Q: The target is an AA1-like domain-containing protein from Trichoderma.

Target sequence: MHFSAIIAAALTGLAVASPAHHFHDNQTAQIAYTYSNGTYTKPINVKVNSGTQKLPSTGIVTDVFVAPPFDGRHYVLTSCSFQAPTNKSLGAVSVRKPTTVPVHPPAAVGYVTCKSN

Starting minibinder: MDAFDILLDVLAEDPNEKDAKIEIKLEVLENYVKKKSKEERLEQYDRTVEYIKKAKDKRIRENLESAKMRVLRIIEND

Backbone model:
Amino acid sequence: MHFSAIIAAALTGLAVASPAHHFHDNQTAQIAYTYSNGTYTKPINVKVNSGTQKLPSTGIVTDVFVAPPFDGRHYVLTSCSFQAPTNKSLGAVSVRKPTTVPVHPPAAVGYVTCKSN
Amino acid sequence: MDAFDILLDVLAEDPNEKDAKIEIKLEVLENYVKKKSKEERLEQYDRTVEYIKKAKDKRIRENLESAKMRVLRIIEND
Repeated sequence: MHFSAIIAAALTGLAVASPAHHFHDNQTAQIAYTYSNGTYTKPINVKVNSGTQKLPSTGIVTDVFVAPPFDGRHYVLTSCSFQAPTNKSLGAVSVRKPTTVPVHPPAAVGYVTCKSN
Repeated sequence: MDAFDILLDVLAEDPNEKDAKIEIKLEVLENYVKKKSKEERLEQYDRTVEYIKKAKDKRIRENLESAKMRVLRIIEND
């Protein structure tokens, strides 16, 4: 796989009695890339639990920084899957805090789908 | 642990981290602070000062100083 990211397949995505619409901050993850030429993106807002979203696809990505949404003062466990611009799966990552995840081998990224409790 | 403390910890984690990755972290921290109240931002500023006082590595201290200045700029523009 193009991502060597740790996949935590724990009980993600099952939220009981979550008041999601009271936590507008808990609906948005932030994702940023570093490219092989040393440049980087600003953080891109990605809505969780909203299906697949298109991302800028301007270069070969070496690392992805994923900042999960937060609920007040606490980060929410969030799983993000990535696809190349060709829709080929690049793998997934689950994070409980802002985390830098290497892309092995480096690849272009075109789409992301993030889910949280 | 408070998400802001976690962001400061992540920013102070590696004294040899590339500037691009530090900048990404600073922007994520800035976006977090912008979503908080004025009172919370003052606490965040004070917390950042405490982290700077404890930092022994010059590069980590410089990165934390950058975080402090971003928090201050947000407070002043509010």

All structures and binding effects here are computed predictions that only experiments could confirm.

The first mutant changes the binder from K to H at position 21, V to I at position 28 and K to N at position 35. What happens?

A: Binder K21 touches target T100 and forms a salt bridge with D63, V28 sits against target Q30, P43 and F65, and K35 meets target D25. The modelled interaction gets weaker. The binder shifts: H21 lacks the bridge, I28 keeps the same neighbours, and N35 moves to target H21 and F23. Losing the charge pair may matter, though the replacements cannot be judged separately. The starting design remains the template, the best so far, on which each mutant is built.

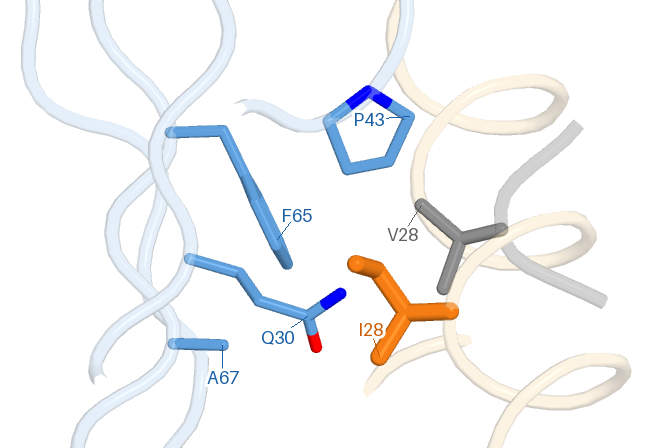
V to I at position 28 beside target Q30, P43, F65 and A67, with the old side chain gray, the new orange and target residues blue. The close-ups each come from a single predicted structure, whose polar contacts are dashed; the description keeps to bonds found in a majority of the models.

Q: What about R to Q at position 41?

A: Binder R41, in helix 3, has no stable contact with the target. The replacement is predicted to be damaging. Glutamine makes none either, but binder E40 and E43 lose their salt bridges to target R73, suggesting an indirect effect.

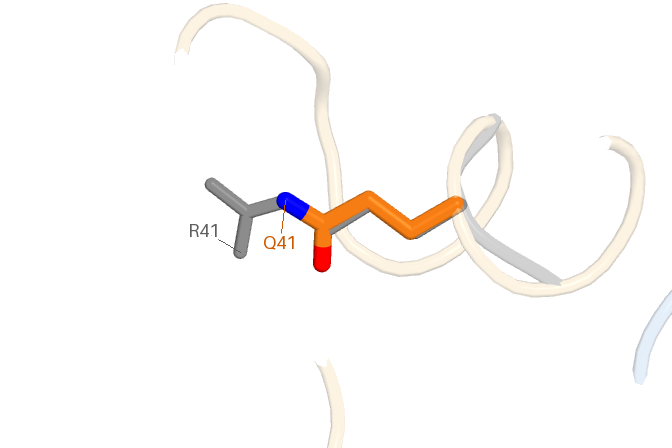
R to Q at position 41, with the old binder overlaid on the new pose.

Q: And M to L at position 1, E to I at position 27 and K to R at position 36?

A: Binder M1 grazes target R73 and H74, E27 pairs with target K42 and touches P43, and K36 hydrogen-bonds to the backbone of target G72. The set is predicted to be tolerated, without gain, so the template stays. L1 makes a backbone hydrogen bond to target H74, I27 retains only P43, and R36 merely brushes target F70 and G72. Gains and losses may cancel.

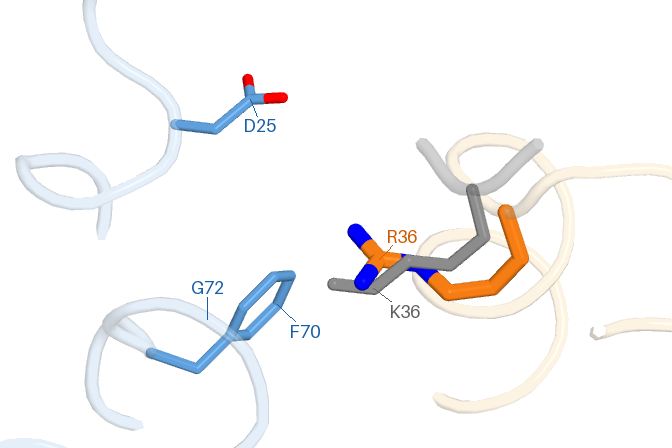
K to R at position 36 near target D25, F70 and G72.

Q: Suppose K to F at position 36 comes with R to Q at position 41 and R to K at position 59?

A: Of these binder residues, only K36, in a loop, steadily engages the target, at G72. The modelled interaction gets stronger, and all three replacements enter the template. F36 lies against target F70, and binder K35 gains target F23, while Q41 and K59 have no lasting contacts. Aromatic packing is a plausible cause, but position 36 is not changed alone.

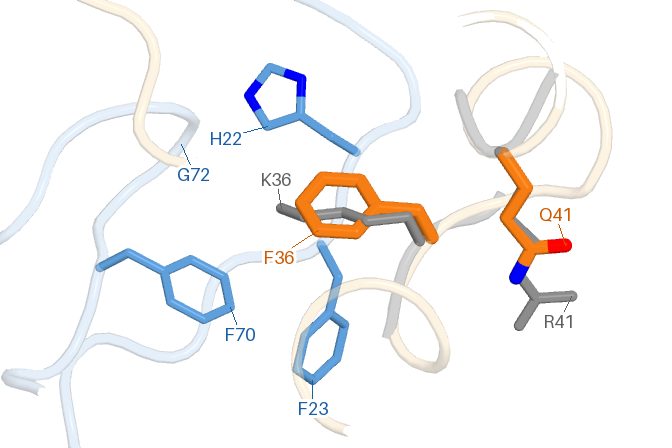
K to F at position 36 and R to Q at position 41, overlaid on the new pose, with target H22, F23, F70 and G72.

Q: What does T to I at position 48 do?

A: Binder T48, in helix 3, has no regular target partner. This replacement is predicted to be advantageous and is carried forward. Isoleucine has no partner either, yet the pose shifts: binder A3 settles against target F70, R73 and H74, while binder L7 leaves target P98 and E13 loses a bridge to target K97. Isoleucine suits helices better than threonine and might alter internal packing, but the contacts do not establish a cause.

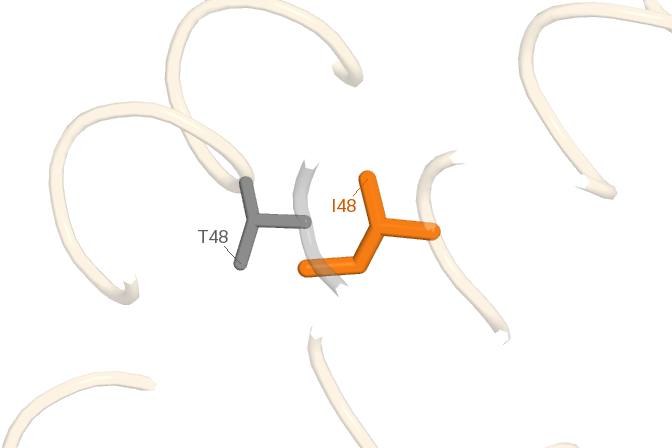
T to I at position 48, with no target residue near enough to draw.

Q: How does V to I at position 28 fare alone?

A: Binder V28, in helix 2, nestles among target Q30, P43 and F65. The modelled interaction gets much weaker. Isoleucine trades F65 for target A67, and binder D2 and A3 lose their bonds to target R73. The extra carbon may fit poorly enough to disturb distant contacts.

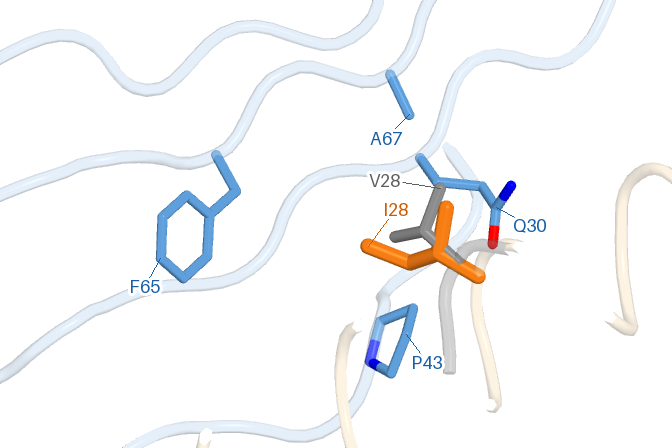
V to I at position 28 among target Q30, P43, F65 and A67.

Q: And E to Y at position 27?

A: Binder E27 bridges to target K42 and rests on P43. The modelled interaction is essentially unchanged, so glutamate stays. Tyrosine lies against target Y40, K42 and P43, perhaps making up for the lost charge pair with broader packing.

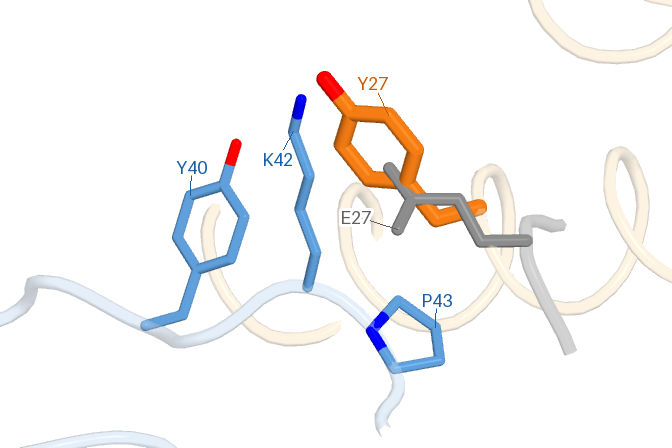
E to Y at position 27 beside target Y40, K42 and P43.

Q: What follows from V to S at position 28?

A: The binder's valine contacts target Q30, P43 and F65. Serine is predicted to be severely damaging. No reliable arrangement of the complex emerges, so its contacts are unknown. A small polar side chain probably cannot replace valine's nonpolar packing.

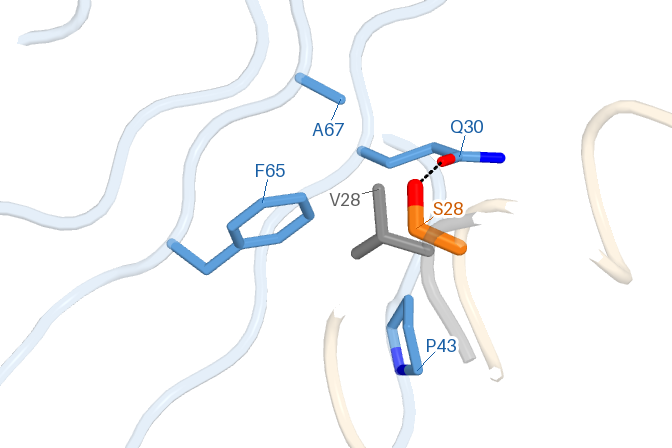
V to S at position 28 with target Q30, P43, F65 and A67.

Q: How about K to E at position 35, F to Y at position 36 and E to D at position 40?

A: Binder K35 pairs with target D25, F36 touches target F70 and makes a backbone hydrogen bond to H22, and E40 hydrogen-bonds to target H24. The combination is predicted to be tolerated, leaving the template as it is. E35 disengages, Y36 moves to target F23, and D40 only skims target H22, F23 and R73. This region seems adaptable, or gains elsewhere, such as binder L7 on target P98, may compensate.

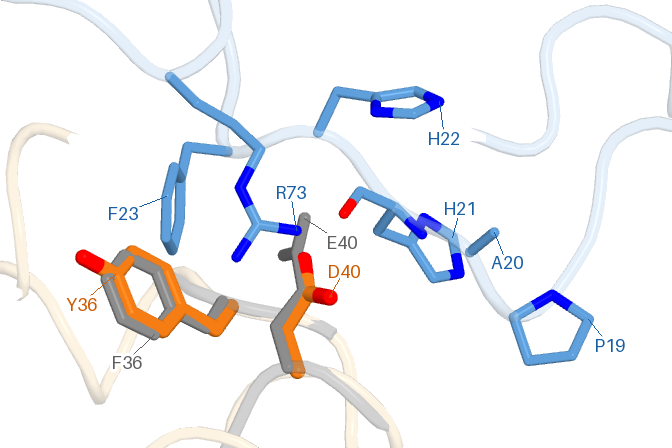
E to D at position 40 and F to Y at position 36, overlaid on the new pose, with target P19 through F23 and R73.

Q: What about D to R at position 2?

A: Binder D2 forms a salt bridge with target R73. With arginine, the modelled interaction gets weaker. R2 finds no stable partner, and neighbouring A3 loses its backbone bond to R73. Repulsion between the positive side chains is a likely contributor.

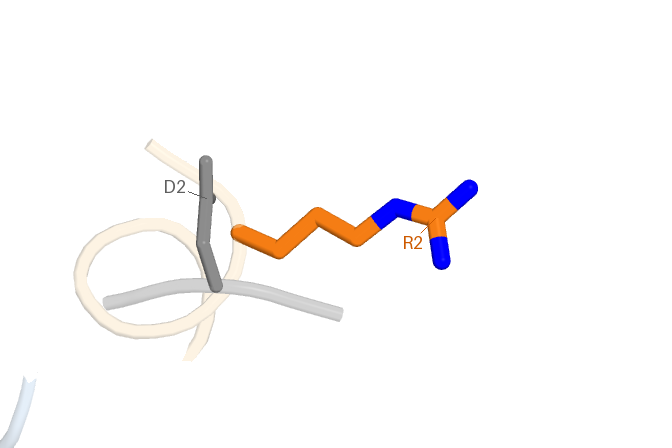
D to R at position 2, with the old binder overlaid on the new pose.

Q: And A to S at position 3?

A: Binder A3, in helix 1, tucks against target F70, R73, H74 and Y75, its backbone hydrogen-bonding to R73 and Y75. The replacement is predicted to be damaging. Serine bonds to the R73 backbone, but packing against R73 and H74 disappears, as does the direct bond between backbones. Even a hydroxyl may crowd this spot.

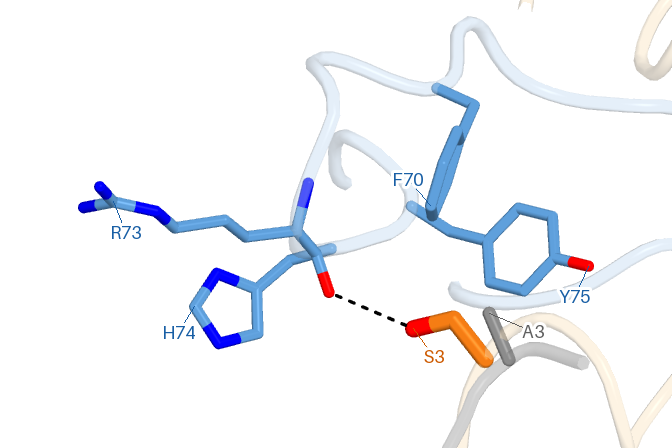
A to S at position 3, overlaid on the new pose, with target F70, R73, H74 and Y75.

Q: What happens with F to L at position 4?

A: Binder F4 leans on target F70 and R73. The modelled interaction gets stronger, and leucine joins the template. It touches the same residues, so the contacts do not explain the gain; a smaller hydrophobic group may simply fit more easily.

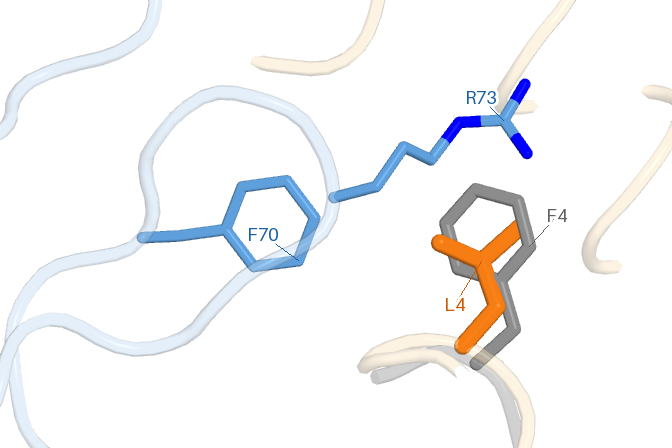
F to L at position 4 beside target F70 and R73.

Q: And I to L at position 6?

A: Binder I6 lies against target Y75 and K97. Here leucine is predicted to be damaging. It keeps those partners, while binder L4 loses target R73 and other contacts form elsewhere. Branching may matter, but the cause is unclear.

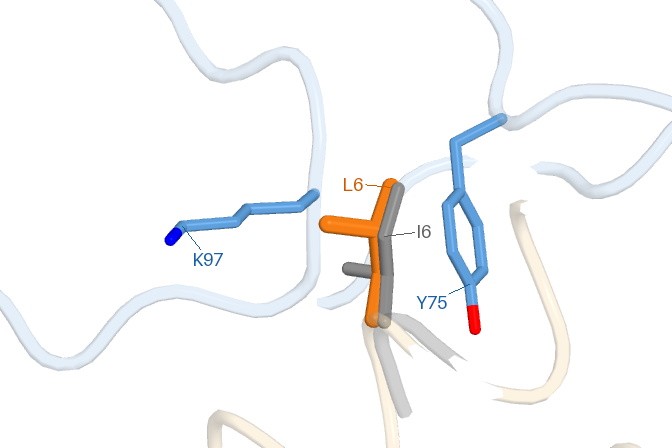
I to L at position 6 beside target Y75 and K97.

Q: What does K to R at position 35 do?

A: Binder K35, at the end of helix 2, is salt-bridged to target D25. The modelled interaction gets weaker. Arginine still touches D25 but without the bridge, and binder D2 and A3 lose their bonds to target R73. Since an earlier mutant tolerates losing the D25 bridge, those distant losses may matter more.

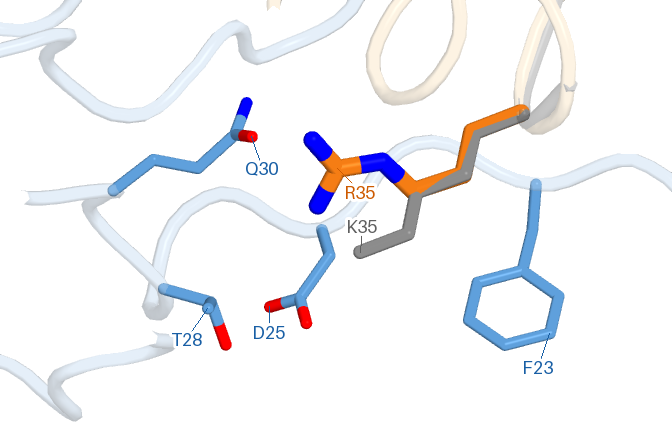
K to R at position 35, overlaid on the new pose, with target F23, D25, T28 and Q30.

Q: How does K to D at position 53 turn out?

A: Binder K53, in helix 3, makes no sustained target contact. The replacement is predicted to be highly damaging. Aspartate makes none either; binder L4 loses target F70, and L7 gains target P98. That hardly explains so large an effect. Aspartate, a poor helix former of opposite charge, may unsettle the binder itself.

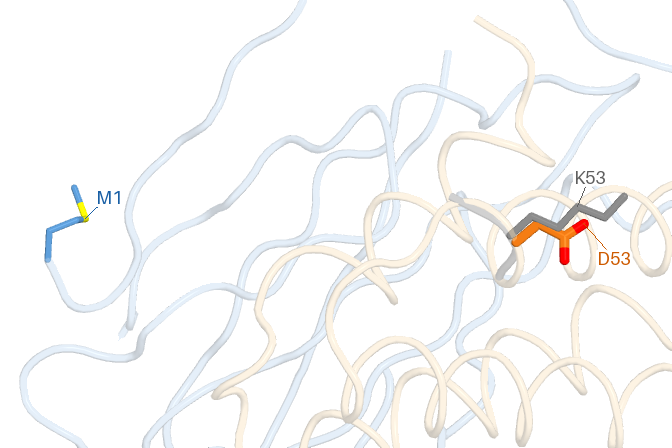
K to D at position 53 with target M1.

Q: What about A to S at position 3, K to P at position 21 and F to L at position 36?

A: Binder A3 sits in the target loop around R73, K21 pairs with target D63, and F36 meets target F70. The modelled interaction gets far weaker. In a shifted pose, S3 loses target F70 and Y75, P21 exchanges D63 for target Y40, and L36 retains F70. Proline may distort helix 2, but serine is already unfavourable alone, so the cost may be shared.

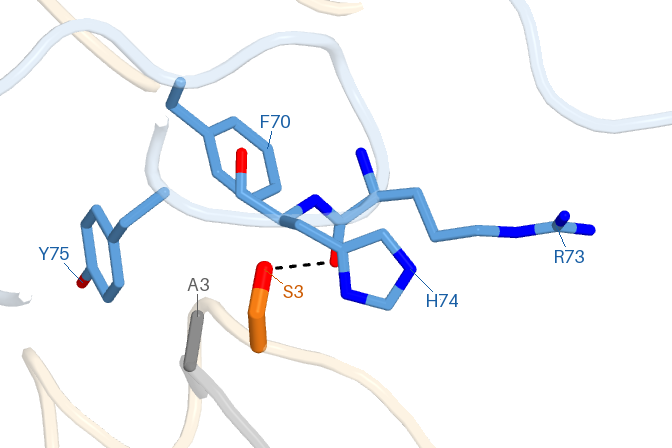
A to S at position 3 with target F70, R73, H74 and Y75.

Q: And A to D at position 3?

A: The binder's alanine fits against target F70, R73, H74 and Y75. Aspartate is predicted to be very damaging, and the binder can no longer be placed with confidence. Despite the target's nearby arginine, a larger, charged group probably cannot be accommodated where the backbones approach so closely.

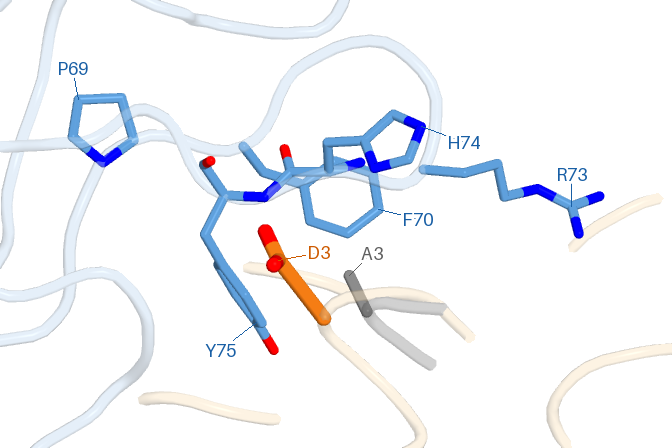
A to D at position 3, overlaid on the template's pose, with target P69, F70, R73, H74 and Y75.

Q: What comes of E to Q at position 27?

A: In the current template, binder E27 touches only target P43. The modelled interaction gets weaker. Glutamine keeps that contact, but binder A3 loses its backbone bond to target R73, and L4 slips off R73 too. Charge alone seems an unlikely explanation, since uncharged tyrosine is tolerated in an earlier template; the effect may be indirect.

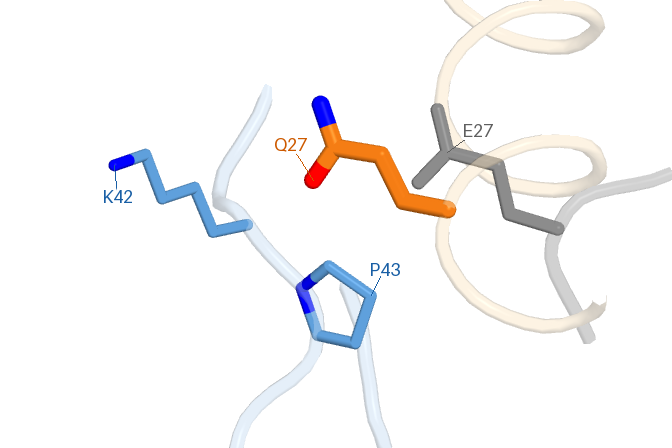
E to Q at position 27 near target K42 and P43.

Q: And I to N at position 24?

A: Binder I24, in helix 2, covers target A32, Y40 and F65. The replacement is predicted to be strongly damaging. Asparagine hydrogen-bonds to the backbone of target Y33 but loses Y40, and binder D2 and E43 lose their bridges to target R73. The new bond probably cannot repay the cost of putting a polar amide on a hydrophobic patch.

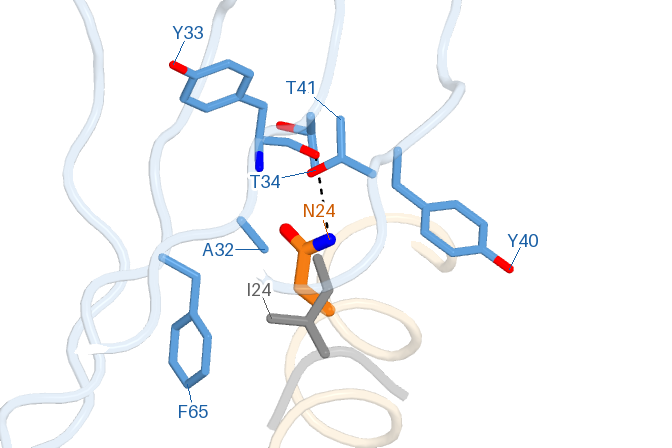
I to N at position 24 among target A32, Y33, T34, Y40, T41 and F65.

Q: Which design is best overall?

A: It is the template carrying F to L at position 4, K to F at position 36, R to Q at position 41, T to I at position 48 and R to K at position 59. Its modelled interaction is far stronger than the starting design's, and its interface is confidently predicted.

Final sequence: MDALDILLDVLAEDPNEKDAKIEIKLEVLENYVKKFSKEEQLEQYDRIVEYIKKAKDKKIRENLESAKMRVLRIIEND

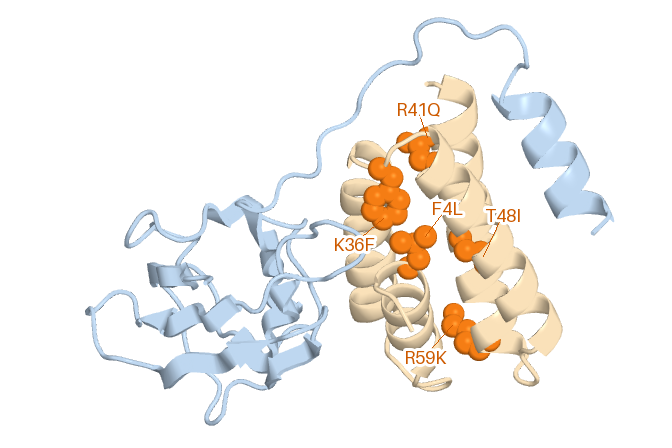
The final complex, with the target pale blue, the binder pale orange and side chains that differ from the start as orange spheres.

Q: What does this target want from a binder?

A: The predictions favour a close fit to the target loop from F70 to Y75. On the binder, that means a small alanine at position 3, whose backbone bonds to the loop, leucine at 4, isoleucine at 6, and acidic residues at 2, 40 and 43 around target R73. Phenylalanine at 36 may help by covering target F70. On the target surface around Y40 and F65, they favour nonpolar binder I24 and V28, flanked by K21 and K35, which pair with target D63 and D25 respectively.

They disfavour larger side chains at binder position 3, positive charge at 2, polar groups at 24 or 28, and extra bulk at 28. Similar-looking replacements also call for care, as do positions in helix 3 that never steadily touch the target.